The site on this tape measure protein is mostly helical, with leucine, isoleucine and phenylalanine side chains lying among polar and charged ones. A binder has to fit that uneven surface while making up for the water it strips from polar groups. The starting design is an 84-residue minibinder that meets the site with two helices. All structures and binding effects described here are computed predictions, not measurements.

Target sequence: LTFTETINKAMAVGGVKPQEQASALLQLSQALGSGKLQGDEFRSISEAAPIILDTLSEYMGKSRDEVRKLASEGKLTADLLFNAFNGSSAKITEKFNQMPLTFGGAMQQLQNATLKFIGDLD

Starting binder: SEEEEEEEKKKEIKKLAKDLAEIKNLTDEVKEAMVEEAKEGGDEEMLKEAQKIFQARMVIEAILAYIFRQKIEELEEELEEEEN

Backbone model:
């Protein structure tokens, strides 16, 4: 198998749909910068956009408008997104664990798996 | 050697893909648990809050998948440069 075929198989195993995922992140970046949204990404972003914008604003020490400008300039790199959202993942897990629900342990396992992925990136 | 470098990069990609697959499986487990809690007549307000938290988690997972794709593209470019 070629390297490309191995990559395509790995993405299928990981559940990543490259075009769909890249399009969602691209539209998220454009929405942060332009204020215009399209289709299903608008619906997804509208439901989750405050946490994304707040997370980036807090991480970067910048206003929401400044973050939107950076997004429009294409300056929201993968490293920046990764670092900003690592803390958000932990906060989400912590809030979920405080709820008296039987599946809080599953959320902790999900956070642990997230940290493993983050560690394996390096 | 070039063969060793290519094999090492394949192993790195497979490891990352396995990590994402585990995340997806656990995500499905949480989804199933929330559906089951709703069927049992669970606390409606708490389930709405859990749904919001889970939706935010799904955005994080989309970002992780995007990061994985960026890493794959980097590794592909490194191998192409080494072949040339």
């Amino acid at each position: 198998l070629t390297f490309t075929e191995t990559i395509n198989k790995a993405m299928a195993v990981g559940g990543v749909k490259p075009q769909e995922q890249a399009s969602a992140l691209l539209q998220l970046s454009q929405a942060l910068g332009s204020g215009k949204l399209q289709g299903d990404e608008f619906r997804s972003i509208s439901e989750a956009a405050p946490i994304i914008l707040d997370t980036l604003s807090e991480y970067m020490g910048k206003s929401r408008d400044e973050v939107r400008k950076l997004a429009s300039e294409g300056k929201l790199t993968a490293d920046l997104l990764f670092n900003a959202f690592n803390g958000s993942s932990a906060k989400i897990t912590e809030k979920f664990n405080q709820m008296p629900l039987t599946f809080g342990g599953a959320m902790q396992q999900l956070q642990n798996a997230t940290l493993k992925f983050i560690g394996d990136l390096d | 050697s070039e063969e060793e470098e290519e094999e090492e990069k394949k192993k790195e990609i497979k490891k990352l893909a396995k990590d994402l697959a585990e995340i997806k499986n656990l995500t499905d487990e949480v989804k199933e648990a929330m559906v089951e809690e709703a069927k049992e007549g669970g606390d409606e307000e708490m389930l709405k809050e859990a749904q919001k938290i889970f939706q935010a988690r799904m955005v994080i997972e989309a970002i992780l998948a995007y990061i994985f794709r960026q890493k794959i593209e980097e590794l592909e470019e490194e191998l192409e440069e080494e072949e040339n």

Each variant is built from the current lead, initially the starting design, and compared with it. Substitutions are always in the binder, and target residues are identified as such.

## Variant 1: L16I and D19S

In the first helix, L16 rests against target F117, D120 and L121. D19 forms a salt bridge with target K116 and touches F117, but sits near the like-charged D120. The variant is far less likely to bind, by the model, and has no reliable pose. Losing the salt bridge or reshaping the leucine could be responsible.

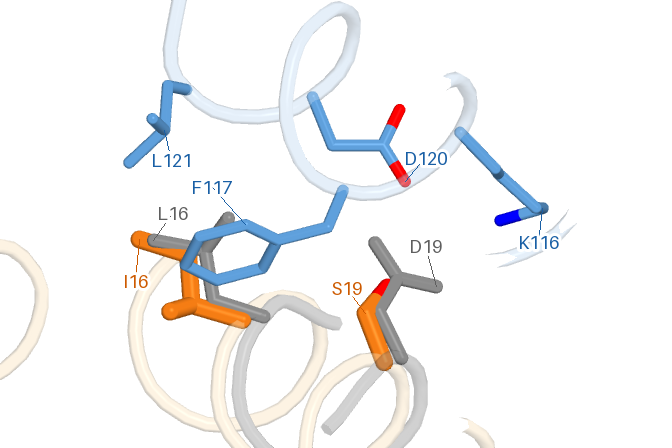
L16I and D19S overlaid on the lead's pose, with old side chains gray, new ones orange and target K116, F117, D120 and L121 blue. Dashes in these pictures mark polar contacts in a single prediction; only those that persist from model to model count as bonds in the text.

## Variant 2: Y66W and L79Y

In the second helix, Y66 contacts target L25, and L79 contacts target F3. A much weaker binder is expected, with no dependable placement. Both replacements add bulk, which may be hard to accommodate.

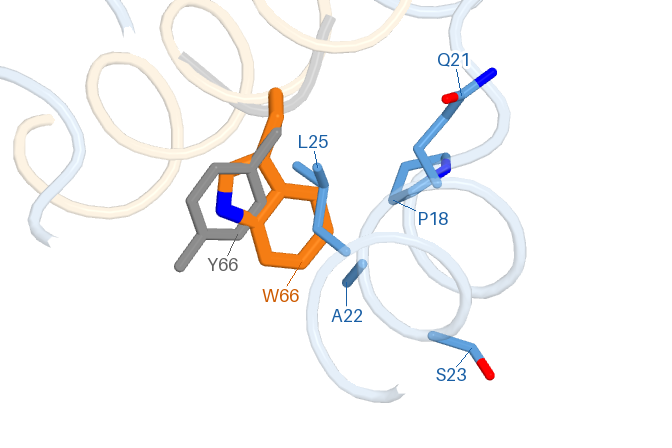
Y66W overlaid on the lead's pose near target Q21, A22 and L25.

## Variant 3: K10L and L16A

K10 hydrogen-bonds to the backbone of target L1 and touches F3 and T6, while L16 covers target F117, D120 and L121. Predicted binding falls sharply, and the pose is unresolved. Leucine cannot supply lysine's hydrogen bond, and alanine probably leaves nonpolar surface uncovered.

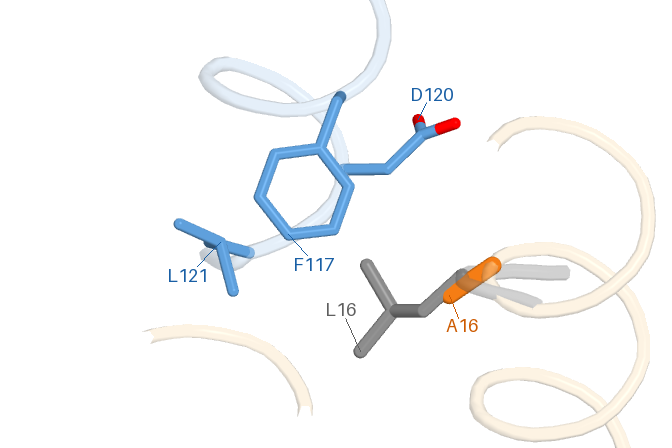
L16A overlaid on the lead's pose beside target F117, D120 and L121.

## Variant 4: D19N and L26F

D19 pairs with target K116, and L26 lies against target Q109 and L110. The model rates binding much less likely and offers no trustworthy pose. Asparagine keeps aspartate's shape without its charge, so the salt bridge may matter, though crowding by phenylalanine is also possible.

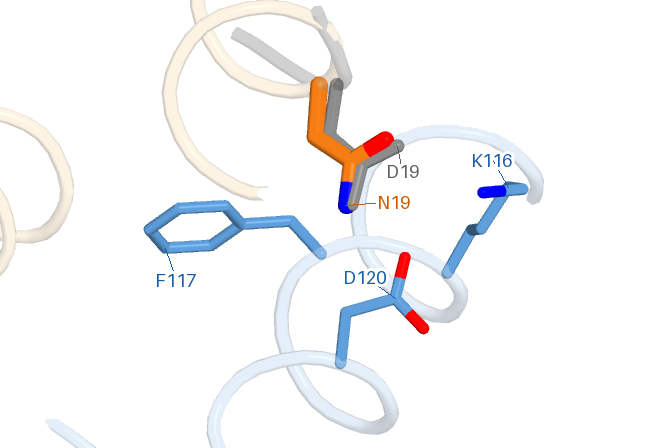
D19N overlaid on the lead's pose beside target K116, F117 and D120.

## Variant 5: A21S and A62G

A21 touches target V13, and A62 only grazes target L25. This pair is expected to give a weaker binder, of uncertain placement. Serine and glycine both favor helices less than alanine does, a possible cost even where contact is light.

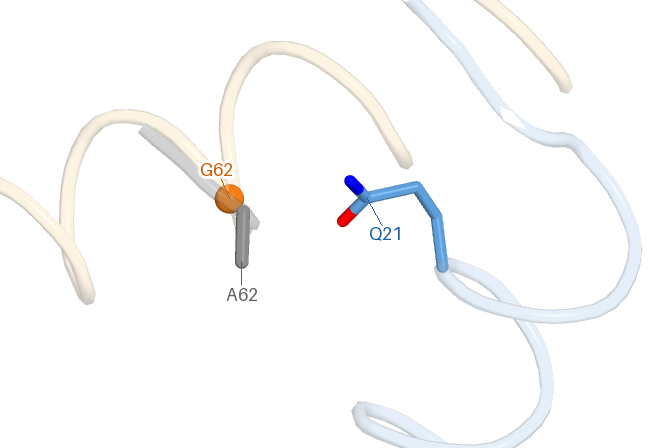
A62G overlaid on the lead's pose near target Q21.

## Variant 6: L16S and V59I

L16 sits on the target patch around F117, and V59 meets target I52. Binding is far less likely, by the model, and no firm pose emerges. Every variant replacing L16 has fared badly, which points toward the serine, though each carries a second substitution.

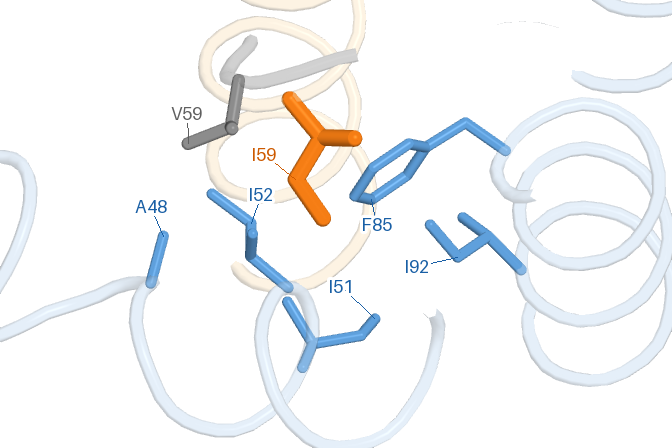
V59I overlaid on the lead's pose among target I51, I52, F85 and I92.

## Variant 7: E6L and I67V

E6 brushes target F3, while I67 nestles against target F82 and L121. The expected result is a weaker binder without a well-defined pose. Valine is a carbon smaller and may fall short of those partners, although the effect of E6L cannot be separated.

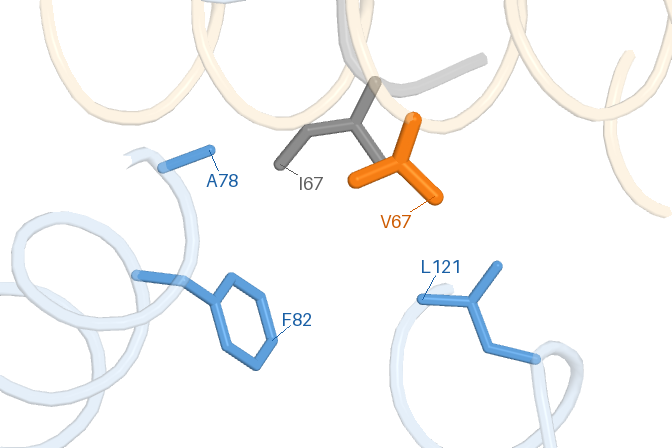
I67V with target A78, F82 and L121.

## Variant 8: L20N and F68I

L20 contacts target G14 and F117, and F68 contacts target A10, M11 and F117. The predicted chance of binding drops steeply, leaving no credible pose. Both changes plausibly weaken the cover over target F117, one by adding polarity and the other by removing a ring.

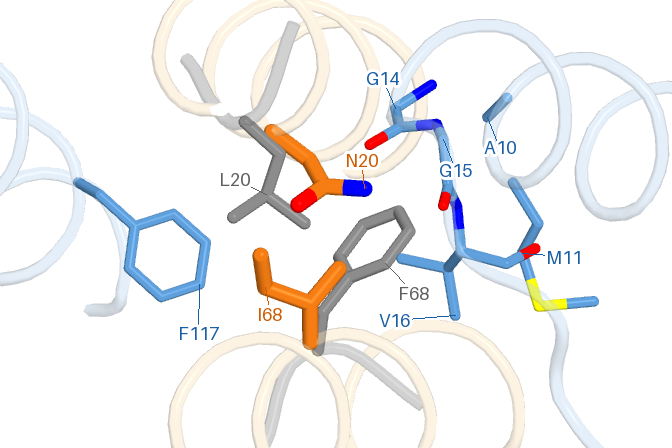
L20N and F68I overlaid on the lead's pose near target A10, M11, G14 and F117.

## Variant 9: E49L and Q55N

E49 leans on target M99, and Q55 skims target E47 and A48. The variant is expected to be a far weaker binder and cannot be placed reliably. These modest contacts do not explain so large a loss.

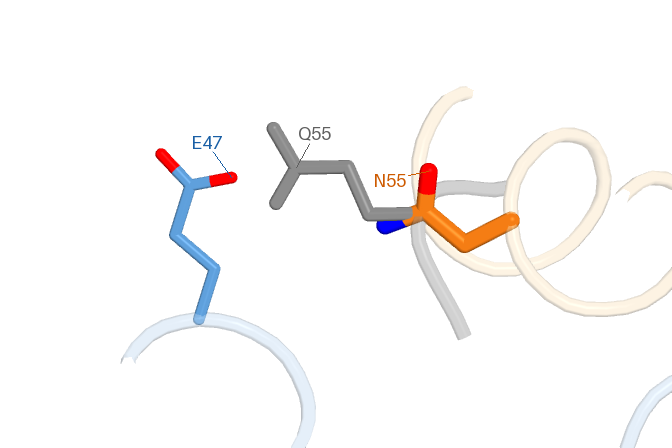
Q55N overlaid on the lead's pose near target E47.

## Variant 10: I67S and I72M

I67 meets target F82 and L121, and I72 meets target I7. By the model, binding becomes much less likely, with no settled pose. Like the earlier valine, serine shrinks position 67, which suggests a need for nonpolar reach there, though I72M may contribute.

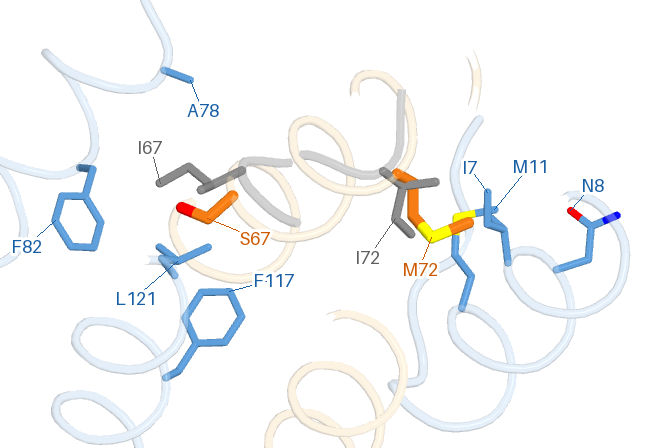
I67S and I72M overlaid on the lead's pose near target I7, F82 and L121.

## Variant 11: I53F and I67M

I53 lies against target I92, K95 and F96, and I67 against target F82 and L121. The variant is expected to be a much stronger binder and becomes the current lead, carrying both substitutions forward.

F53 now contacts target S89, I92, M107 and L110, while M67 reaches target I118 and L121. The ring may bridge neighboring target helices, and flexible methionine may supply the reach that valine and serine lack. Neither can be credited alone. Other contacts rearrange too: binder M34 gains target M107, and binder M46 trades target M99 and P100 for F96.

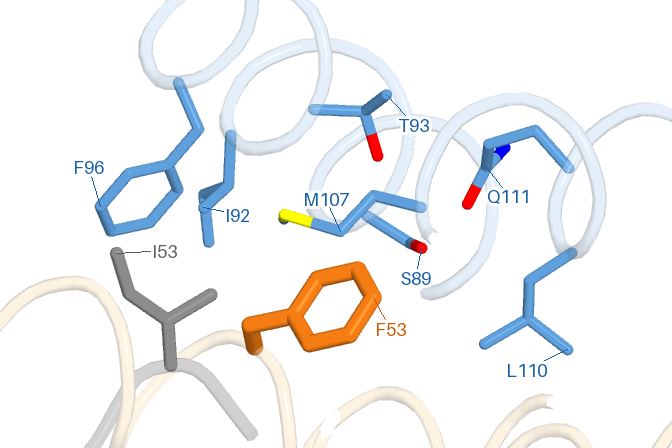
I53F among target S89, I92, F96, M107 and L110.

## Variant 12: A56I and V59I

In the current lead, A56 hardly reaches target F85, while V59 contacts target L28, I52 and F85. This variant is more likely to bind, by the model, and takes over as the current lead with both substitutions.

I56 engages target I51, F85 and S89, and I59 keeps target I52 and F85. The larger side chain at 56 probably fills spare room, though the pair is not separated. V59I is evidently tolerated here, consistent with L16S being the liability in variant 6.

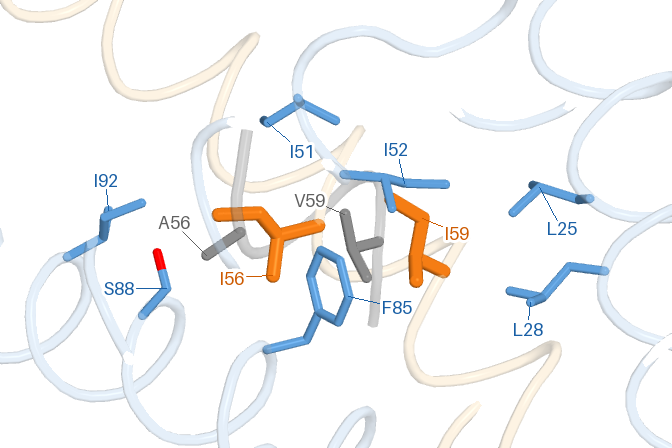
A56I and V59I among target L28, I51, I52 and F85.

## Variant 13: E45D and L47A

Neither E45 nor L47 has a persistent target contact. The model finds the variant less likely to bind. D45 remains out of contact and A47 touches target T6, which does not explain the decline. Aspartate's poorer helix propensity is one possibility.

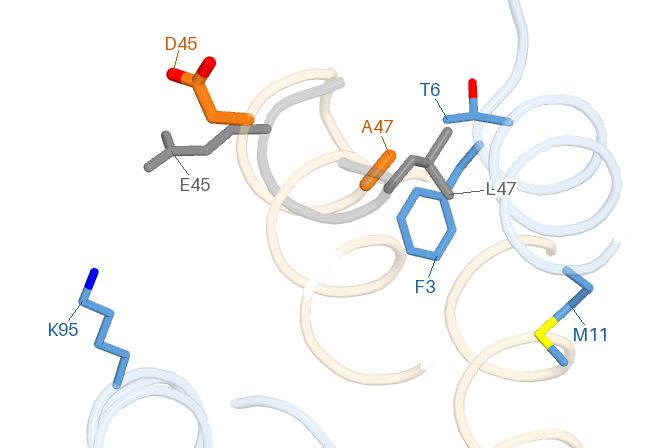
E45D and L47A with target F3, T6, M11 and K95.

## Variant 14: K24F and E37L

K24 makes no lasting target contact, whereas E37 rests on target L101 and F103. A weaker binder is expected. Neither new side chain holds a contact, and binder M34 loses target M107. The added hydrophobic surface apparently finds no partner to offset the lost packing.

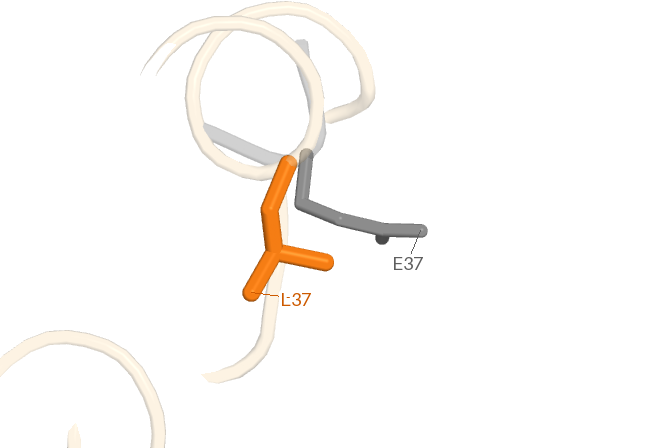
E37L with the previous binder overlaid on the new pose and no target residue close enough to draw.

## Variant 15: I60T and A62G

I60 contacts target F82 and F85, and A62 contacts target L25. Binding is less likely, by the model. The pose shifts: T60 touches target F82 and N86 but not F85, and G62 only skims target S29 and L32. Thinner nonpolar packing is a likely cause, and glycine may loosen the helix, as suspected in variant 5.

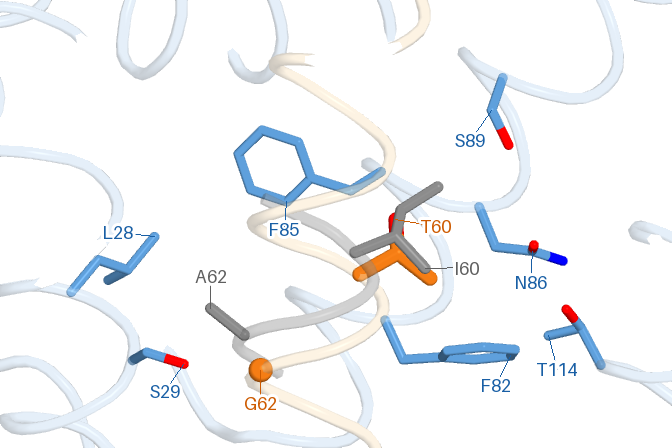
I60T and A62G near target S29, F82, F85 and N86.

## Variant 16: I56D and L64R

I56 engages target I51, F85 and S89, while L64 sits among target F82, F117 and I118. The variant is expected to be a far weaker binder, and no convincing pose remains. Both substitutions put charges into largely nonpolar surroundings, where shedding water is probably costly.

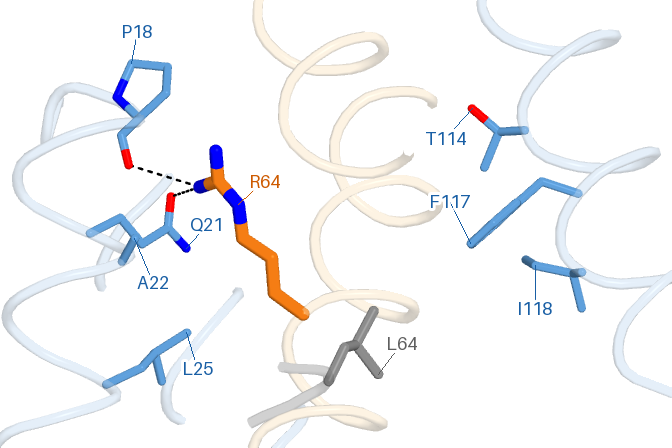
L64R with target L25, T114, F117 and I118.

## Variant 17: Q55K and R57P

Q55 touches target I51, and R57 lies along target L110 and hydrogen-bonds to T114. The modelled likelihood of binding falls a long way. K55 retains its contact, while P57 touches target M107 and L110 without the hydrogen bond. Binder F53 also loses target L110. Proline is the likelier cause, since it also breaks helical backbone hydrogen bonding.

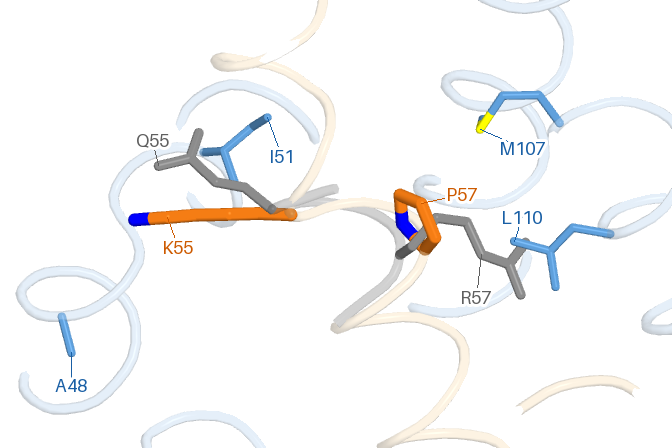
Q55K and R57P near target I51, M107 and L110, with the previous binder overlaid on the new pose.

## Variant 18: A33S and L47N

A33 sits against target F103, and L47 has no regular target partner. The model expects a much weaker binder and cannot position it confidently. Serine may suit the aromatic contact poorly. Both replacements of L47 accompany losses, so it might support the binder's own fold.

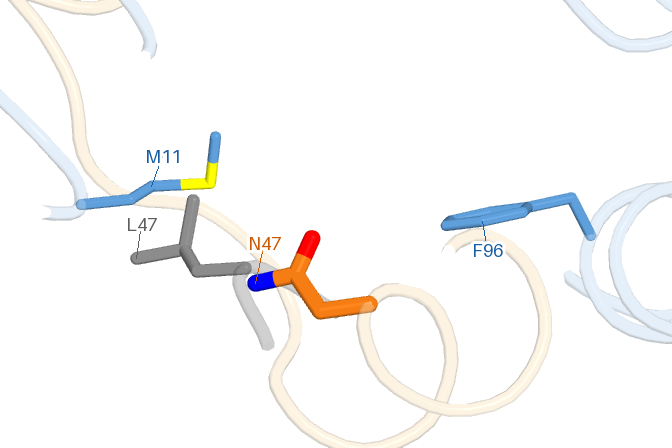
L47N overlaid on the lead's pose near target M11 and F96.

## Variant 19: I23V and Y66D

I23 contacts target A113 and T114. Y66 covers target L32, G33 and A78 and hydrogen-bonds to the L32 backbone. This variant is far less likely to bind, by the model. V23 keeps only target A113, and D66 only a packing contact with target L32. Losing the ring and its hydrogen bond plausibly accounts for much of the drop.

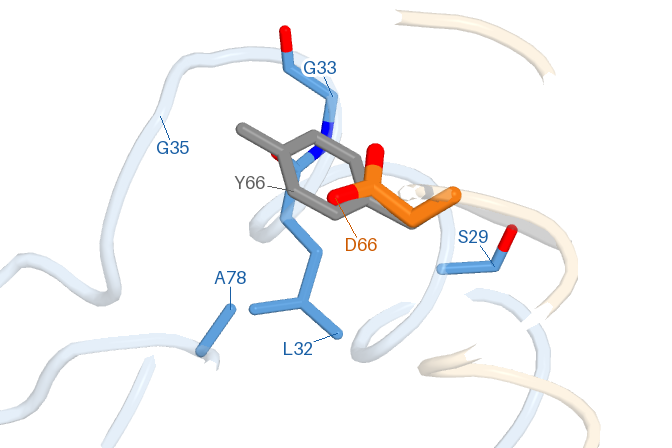
Y66D beside target L32, G33 and A78.

## What the target wants

The best design overall is variant 12, carrying I53F, A56I, V59I and I67M. It has a confidently predicted interface and is expected to be a much stronger binder than the starting design.

Final binder: SEEEEEEEKKKEIKKLAKDLAEIKNLTDEVKEAMVEEAKEGGDEEMLKEAQKFFQIRMIIEAILAYMFRQKIEELEEELEEEEN

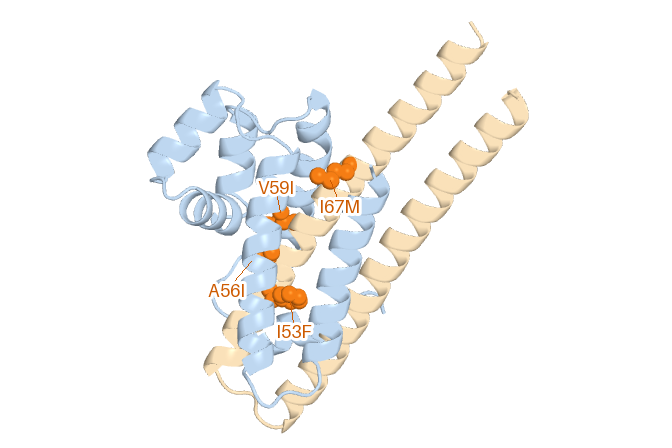
The final complex, with the target pale blue, the binder pale orange and side chains that differ from the start as orange spheres.

The predictions favor a well-filled nonpolar face on the binder's second helix, although paired substitutions leave individual contributions uncertain. That face has an aromatic ring at 53 for target I92, M107 and L110, and isoleucines at 56, 59 and 60 around target F85. Binder L64 and a long, flexible M67 meet target I118. On the first helix, the predictions favor keeping L16 and L20 against target F117, and A33 and E37 against target F103.

Polar groups appear most useful where they have partners: binder D19 with target K116, binder R57 with target T114, and binder Y66 with the target L32 backbone. The predictions disfavor charges at 56 and 64, smaller side chains at 16, 60, 66 and 67, glycine or proline within the second helix, and added hydrophobic groups that meet nothing.